# Substitutions in a minibinder against Death-on-curing protein

The target is the bacterial Death-on-curing protein.

Target sequence: MIEPEWILPSLVETIHQEQIDEHGGLAGVRDAGLLDSALARPRQLFSFGDPDLCDLAAAYAFGLARNHPFLDGNKRTAFVVCELFLVINKASLSADDETCIKTMLALASGSMTEQAYADWLRSVTRLVP

Starting binder sequence: MKGKYAPFEEMLAVKSNPTEEAFERFERKALEVLGLEGSEDSIEALKEKVEEAEAEGDELLRQFTKVVLNYLEYLKSQ

Predicted complex (target, then binder):
Amino acid sequence: MIEPEWILPSLVETIHQEQIDEHGGLAGVRDAGLLDSALARPRQLFSFGDPDLCDLAAAYAFGLARNHPFLDGNKRTAFVVCELFLVINKASLSADDETCIKTMLALASGSMTEQAYADWLRSVTRLVP
Amino acid sequence: MKGKYAPFEEMLAVKSNPTEEAFERFERKALEVLGLEGSEDSIEALKEKVEEAEAEGDELLRQFTKVVLNYLEYLKSQ
Repeated sequence: MIEPEWILPSLVETIHQEQIDEHGGLAGVRDAGLLDSALARPRQLFSFGDPDLCDLAAAYAFGLARNHPFLDGNKRTAFVVCELFLVINKASLSADDETCIKTMLALASGSMTEQAYADWLRSVTRLVP
Repeated sequence: MKGKYAPFEEMLAVKSNPTEEAFERFERKALEVLGLEGSEDSIEALKEKVEEAEAEGDELLRQFTKVVLNYLEYLKSQ
């Protein structure tokens, strides 16, 4: 695949701040190294694997949800970053809120693997002309 | 854009409940954040803003504006 546009770390932190402003919780980075690792994950998959956009979006979601780099709002931030990565790369996720919440909770808890999450994304994502 | 937050919650709201009202609210909020309210052609205004941000080296503004542009194009294609 052609190299996608990566979500800037500054945009990730902007998204996180919006999630805290809208939904409450403690703002701020709990562990900067874990944040760096989470944001590096999709680039590493691109470099050493054979991913599609949904695999890369799932890598963002997995890294942020499982590494827990923020004090609060990690799951919501993970989902929004995942979705915006798809959007900036001309794809759009079309699934109801309940399903999006359930799959993110499953990913964060470990009952859904990163690969399974990527497969789910693939089933509900379309390319935008 | 001076740390002003993107309209991501309105973007999610359109996905949840894709009504004309939700779409118009997202478009209005996004254009306000970008200083583009009142534009006759929001798509062209956003494209110009992306180019402007790129030329100025404002990568955060460029990326945010591109997200808004792509999502608005998606909504208009539905």

All structures and binding outcomes described here are computed predictions, not measurements.

## 1. Gln63His and Tyr74Trp

Predicted affinity for the Gln63His and Tyr74Trp variant drops sharply. In the starting binder, Gln63 on helix 4 hydrogen-bonds to target Glu5 and the backbone of Trp6 and Leu8, while lying against Ile7, Leu8, Leu11 and Ile88. Binder Tyr74 rests on target Ser92 and Val128. The variant cannot be placed reliably on the target, and this trial cannot separate the two substitutions. Neither is kept.

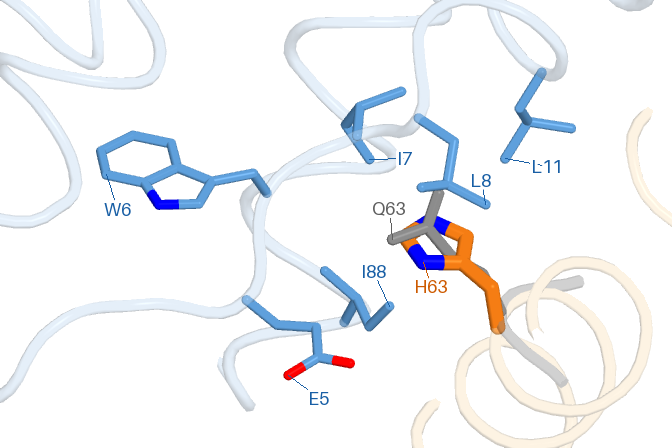
Gln63His near target Glu5, Trp6 and Leu8, with the old side chain gray, the new one orange and target residues blue. The close-ups each come from a single predicted structure, whose polar contacts are dashed; the text counts only contacts that most of the models share.

## 2. Lys15Val

The Lys15Val variant is predicted to bind about as well as the start. Lys15, on binder helix 1, forms a salt bridge with target Glu83 and a hydrogen bond to the Leu93 backbone. Valine can make neither and simply touches Leu93. New nonpolar contacts elsewhere, including binder Phe8 with target Val80, may compensate. Lysine stays.

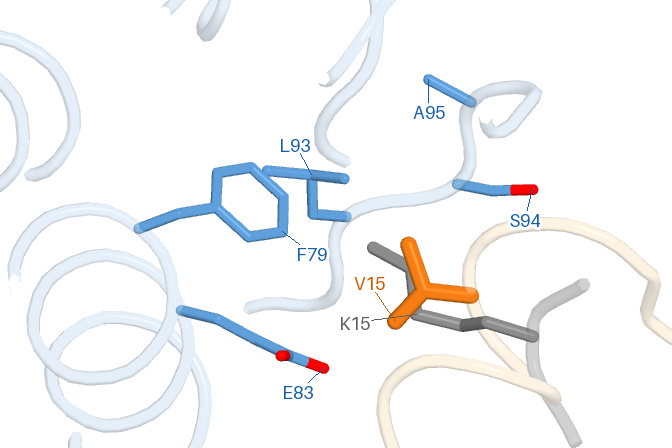
Lys15Val beside target Phe79, Glu83 and Leu93.

## 3. Lys15Arg and Val67Ile

Introducing Lys15Arg and Val67Ile raises the binder's predicted affinity. Arginine keeps the salt bridge to target Glu83, adds another to Asp97, hydrogen-bonds to the Ala95 backbone and lies against Phe79 and Leu93. On helix 4, the larger isoleucine retains target Leu84 and Ile88 and also reaches Val87. Either substitution could explain the gain, and both enter the best design so far.

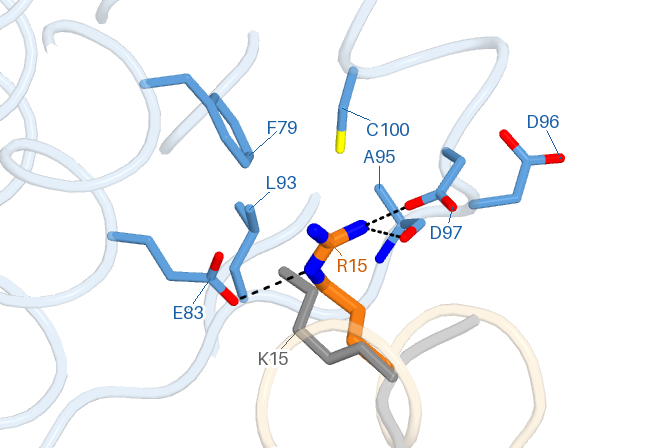
Lys15Arg among target Phe79, Glu83, Ala95 and Asp97.

## 4. Leu12Gln

Computed affinity for the Leu12Gln variant goes up. Leucine on binder helix 1 only grazes target Val80 and Glu83, whereas glutamine hydrogen-bonds to Asp97. An amide may suit these acidic surroundings better, although binder Arg15 loses some packing and its bond to target Ala95. The substitution is carried forward.

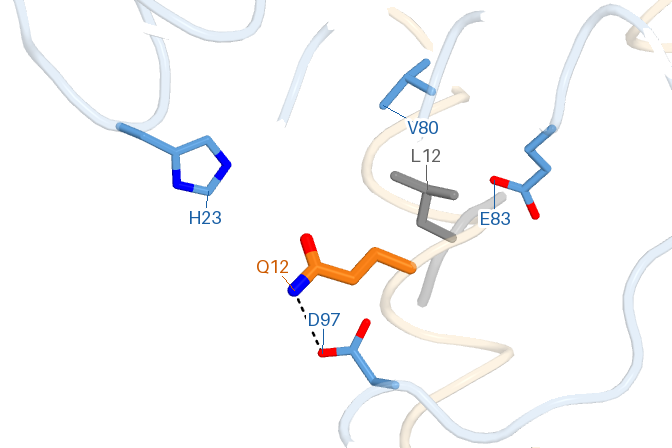
Leu12Gln with target Val80, Glu83 and Asp97.

## 5. Leu60Ser

For the Leu60Ser variant, the modelled interface binds worse. Leu60 on binder helix 4 sits against target Leu11, and serine replaces that contact with a hydrogen bond to Ser10. Water competes for such bonds, so this one probably does not repay the lost hydrophobic packing. Leucine stays.

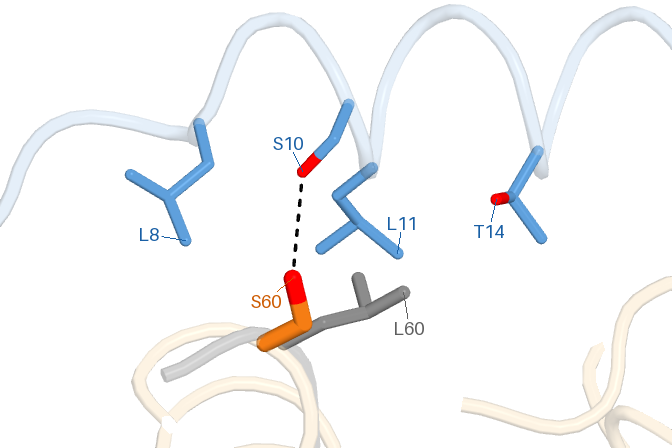
Leu60Ser beside target Ser10 and Leu11.

## 6. Phe23Lys

Introducing Phe23Lys leaves predicted affinity about where it was. Neither side chain at this helix 2 position makes lasting contact with the target, which may explain why so different a residue matters so little. The substitution is not adopted.

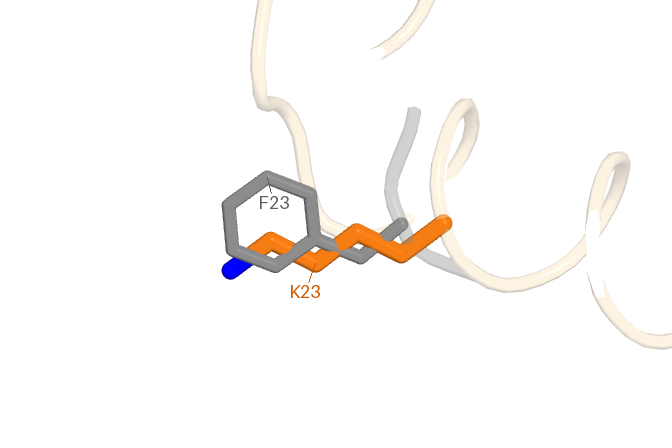
Phe23Lys, with no target residue close enough to draw.

## 7. Lys66Asn

Predicted affinity for the Lys66Asn variant stays about the same. Both residues lean from helix 4 onto target Ile88, suggesting that this contact needs neither lysine's charge nor its length. The best design so far is unchanged.

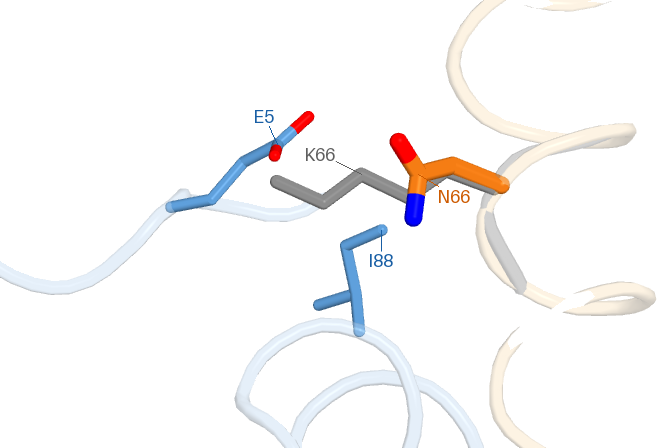
Lys66Asn with target Glu5 and Ile88.

## 8. Ser16Lys and Tyr74Ser

With Ser16Lys and Tyr74Ser, the interface is expected to bind much as before. Binder position 16 only brushes target Asp97, whether serine or lysine. At binder position 74, serine keeps the contact with target Val128 but loses Ser92. The ring may be dispensable, though the substitutions could also offset each other. Neither is kept.

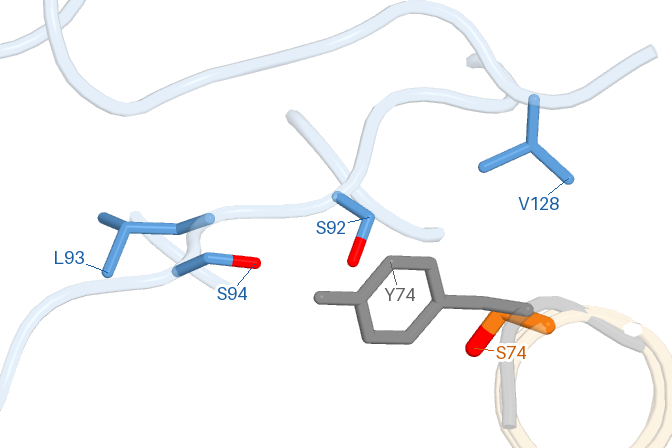
Tyr74Ser near target Ser92 and Val128.

## 9. Gln63Val

Introducing Gln63Val greatly lowers predicted affinity, and no dependable bound arrangement emerges. Valine's short, branched side chain cannot reproduce glutamine's hydrogen bonds to target Glu5 and the Trp6 and Leu8 backbone. The reach and geometry of the amide probably matter, which would also fit the histidine result in trial 1. Glutamine stays.

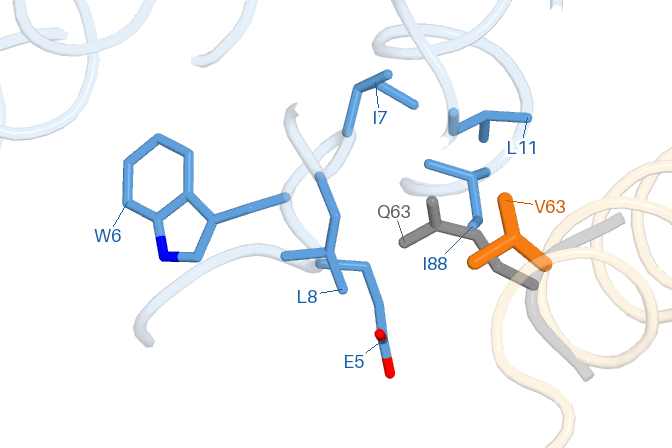
Gln63Val among target Glu5, Trp6, Leu8 and Ile88.

## 10. Ala6Thr

Modelled affinity for the Ala6Thr variant is essentially unchanged. Alanine on helix 1 already touches target Glu18, and threonine adds hydrogen bonds to it through both side chain and backbone. These may merely replace bonds to water. Alanine is retained.

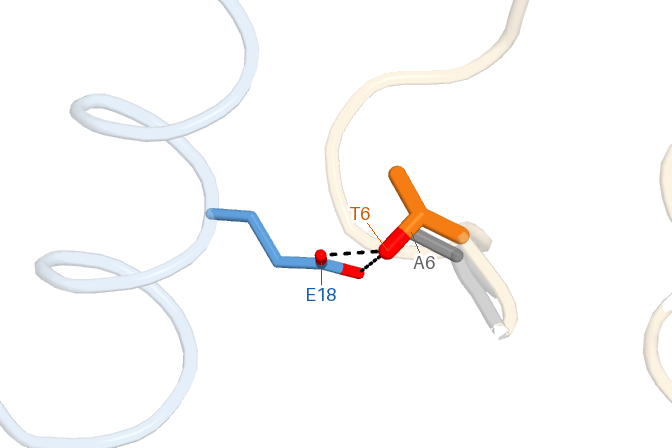
Ala6Thr beside target Glu18.

## 11. Tyr74Leu

The Tyr74Leu variant is predicted to bind worse. Leucine touches target Ser92 and Val128, just as tyrosine does. Binder Met11 loses contact with target Glu83, but that also happens without penalty in trial 8, where the ring is likewise absent. The contacts do not explain this result, and tyrosine stays.

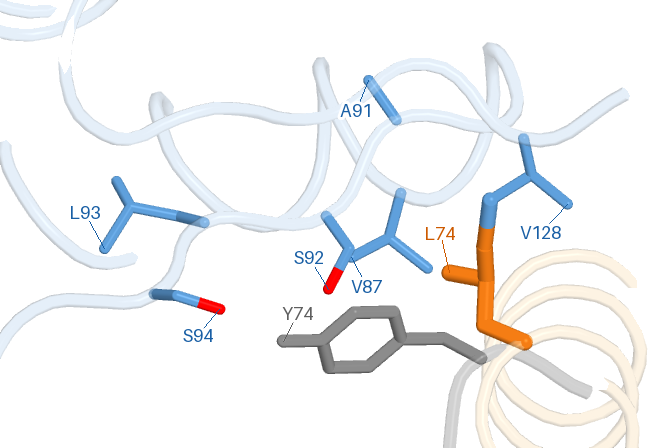
Tyr74Leu near target Val87, Ser92 and Val128.

## 12. Arg62Ile

Introducing Arg62Ile roughly preserves computed affinity. Arginine on helix 4 forms a salt bridge with target Glu5, while isoleucine has no persistent partner. Binder Gln63 also loses its hydrogen bond to Glu5, so that target side chain appears to contribute little. The substitution is not carried forward.

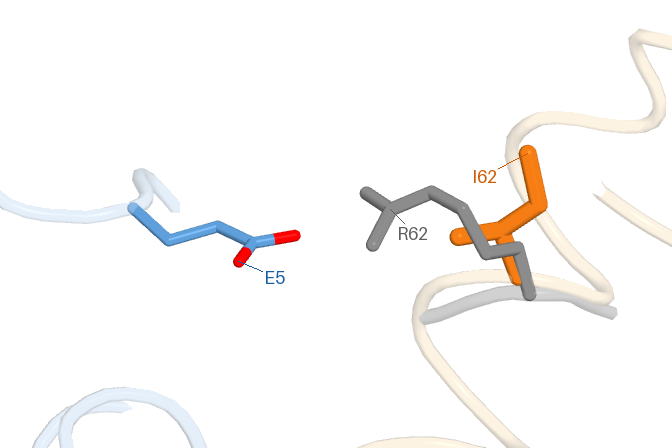
Arg62Ile with target Glu5.

## 13. Phe8Lys and Ile67Leu

Predicted affinity for the Phe8Lys and Ile67Leu variant goes down. Phe8 on binder helix 1 covers target Leu11, Ile15 and Leu84. Lysine gives these up for a salt bridge with Glu18 and contact with Val80. Leucine at binder position 67 keeps isoleucine's partners, so uncovering the hydrophobic patch is the likelier cause, although neither substitution is tested alone. Both are dropped.

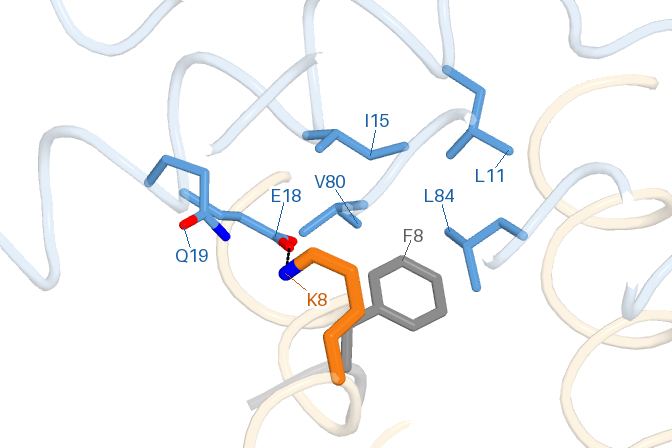
Phe8Lys among target Leu11, Ile15, Glu18 and Leu84.

## 14. Met11Arg

For the Met11Arg variant, the modelled interface binds far worse. Methionine on helix 1 lies against target Glu83 and Leu84, and arginine trades that packing for a salt bridge to Glu83. Stripping water from a bulky charged group beside a hydrophobic patch may cost more than the bridge returns. Methionine stays.

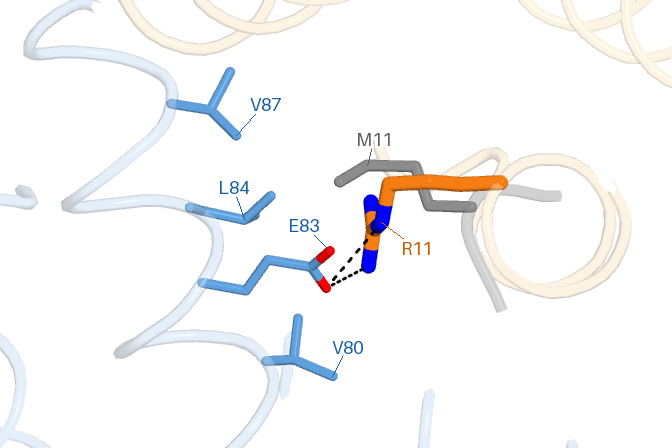
Met11Arg beside target Glu83, Leu84 and Val87.

## 15. Lys4Met

Introducing Lys4Met raises predicted affinity. Lysine, in the binder's N-terminal loop, has no stable target contact. Methionine settles against target Thr14, and the backbone of binder Gly3, Met4 and Tyr5 hydrogen-bonds to target Glu18. Binder Tyr5 also meets target Ile15. Drawing this segment onto the target seems to outweigh binder Glu9's lost contacts with target Gln19 and Glu22. This becomes the best design so far.

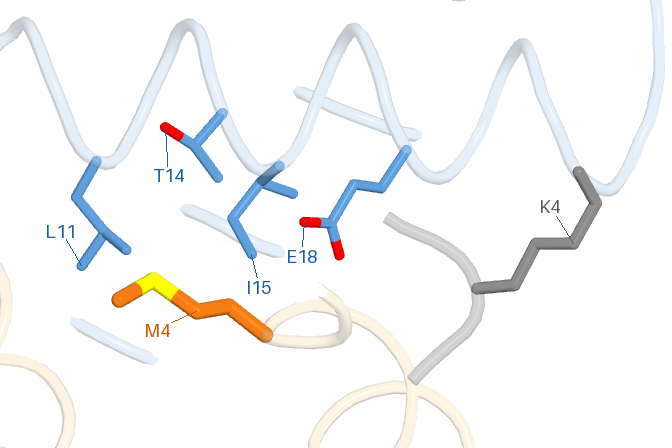
Lys4Met near target Thr14, Ile15 and Glu18, with the old binder laid onto the new pose.

## 16. Arg62Tyr

Expected affinity for the Arg62Tyr variant stays about level. Tyrosine only skims target Glu5, and both the salt bridge and binder Gln63's bond to that residue disappear. As in trial 12, these interactions look optional. Arginine is retained.

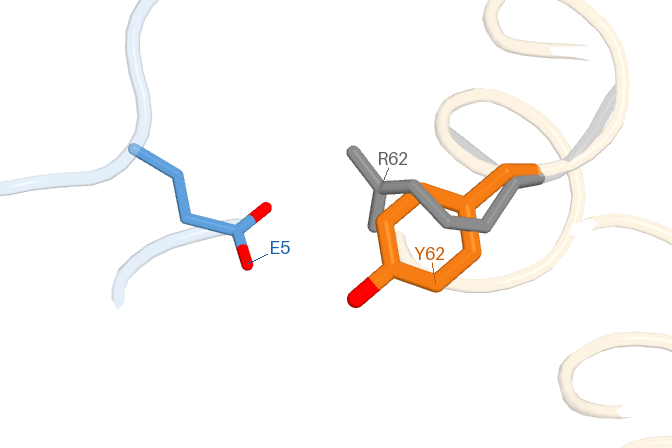
Arg62Tyr with target Glu5.

## 17. Met11Pro and Glu59Val

With Met11Pro and Glu59Val, the design is predicted to bind far worse, and its placement on the target is uncertain. Binder Met11 normally meets target Glu83 and Leu84, while Glu59 on binder helix 4 hardly reaches target Leu8. Proline removes methionine's packing and lacks the backbone NH that stabilizes a helix, making it the stronger suspect, but valine's effect is not isolated. Neither is kept.

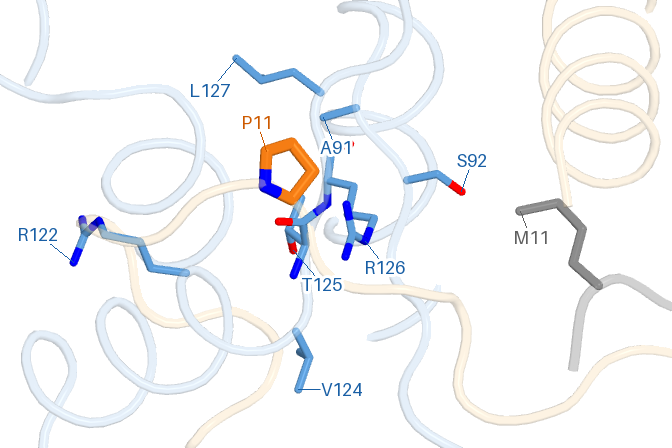
Met11Pro, with the variant laid onto the earlier design's pose and target Ala91, Ser92 and Val124 among the residues drawn.

## The final design and what the predictions favor

The best design overall comes from trial 15 and carries Lys4Met, Leu12Gln, Lys15Arg and Val67Ile. It is predicted to bind far better than the start, with a confidently modelled interface.

Final binder sequence: MKGMYAPFEEMQAVRSNPTEEAFERFERKALEVLGLEGSEDSIEALKEKVEEAEAEGDELLRQFTKIVLNYLEYLKSQ

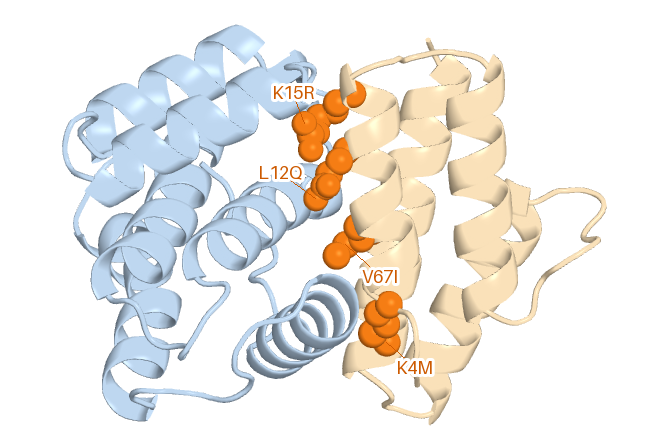
The final complex, with the target pale blue, the binder pale orange and side chains that differ from the start as orange spheres.

The predictions favor nonpolar cover for target Leu11, Ile15, Leu84, Val87 and Ile88, supplied by binder Phe8, Met11, Leu60 and Ile67. They strongly favor glutamine at binder position 63, where it bonds to the target backbone, and prefer methionine to lysine at position 4, beside target Thr14.

Near target Glu83 and Asp97, they favor long hydrogen-bond donors at binder positions 12 and 15. However, Arg15 is tested only alongside Ile67, and Gln12's bond to Asp97 is not among the final design's contacts.

Binder positions 6, 23, 62 and 66 tolerate the substitutions tried. The predictions argue against leucine at position 74, replacing Gln63, and probably proline within helix 1. They also consistently disfavor the variants that trade hydrophobic packing at positions 8, 11 or 60 for a salt bridge or hydrogen bond.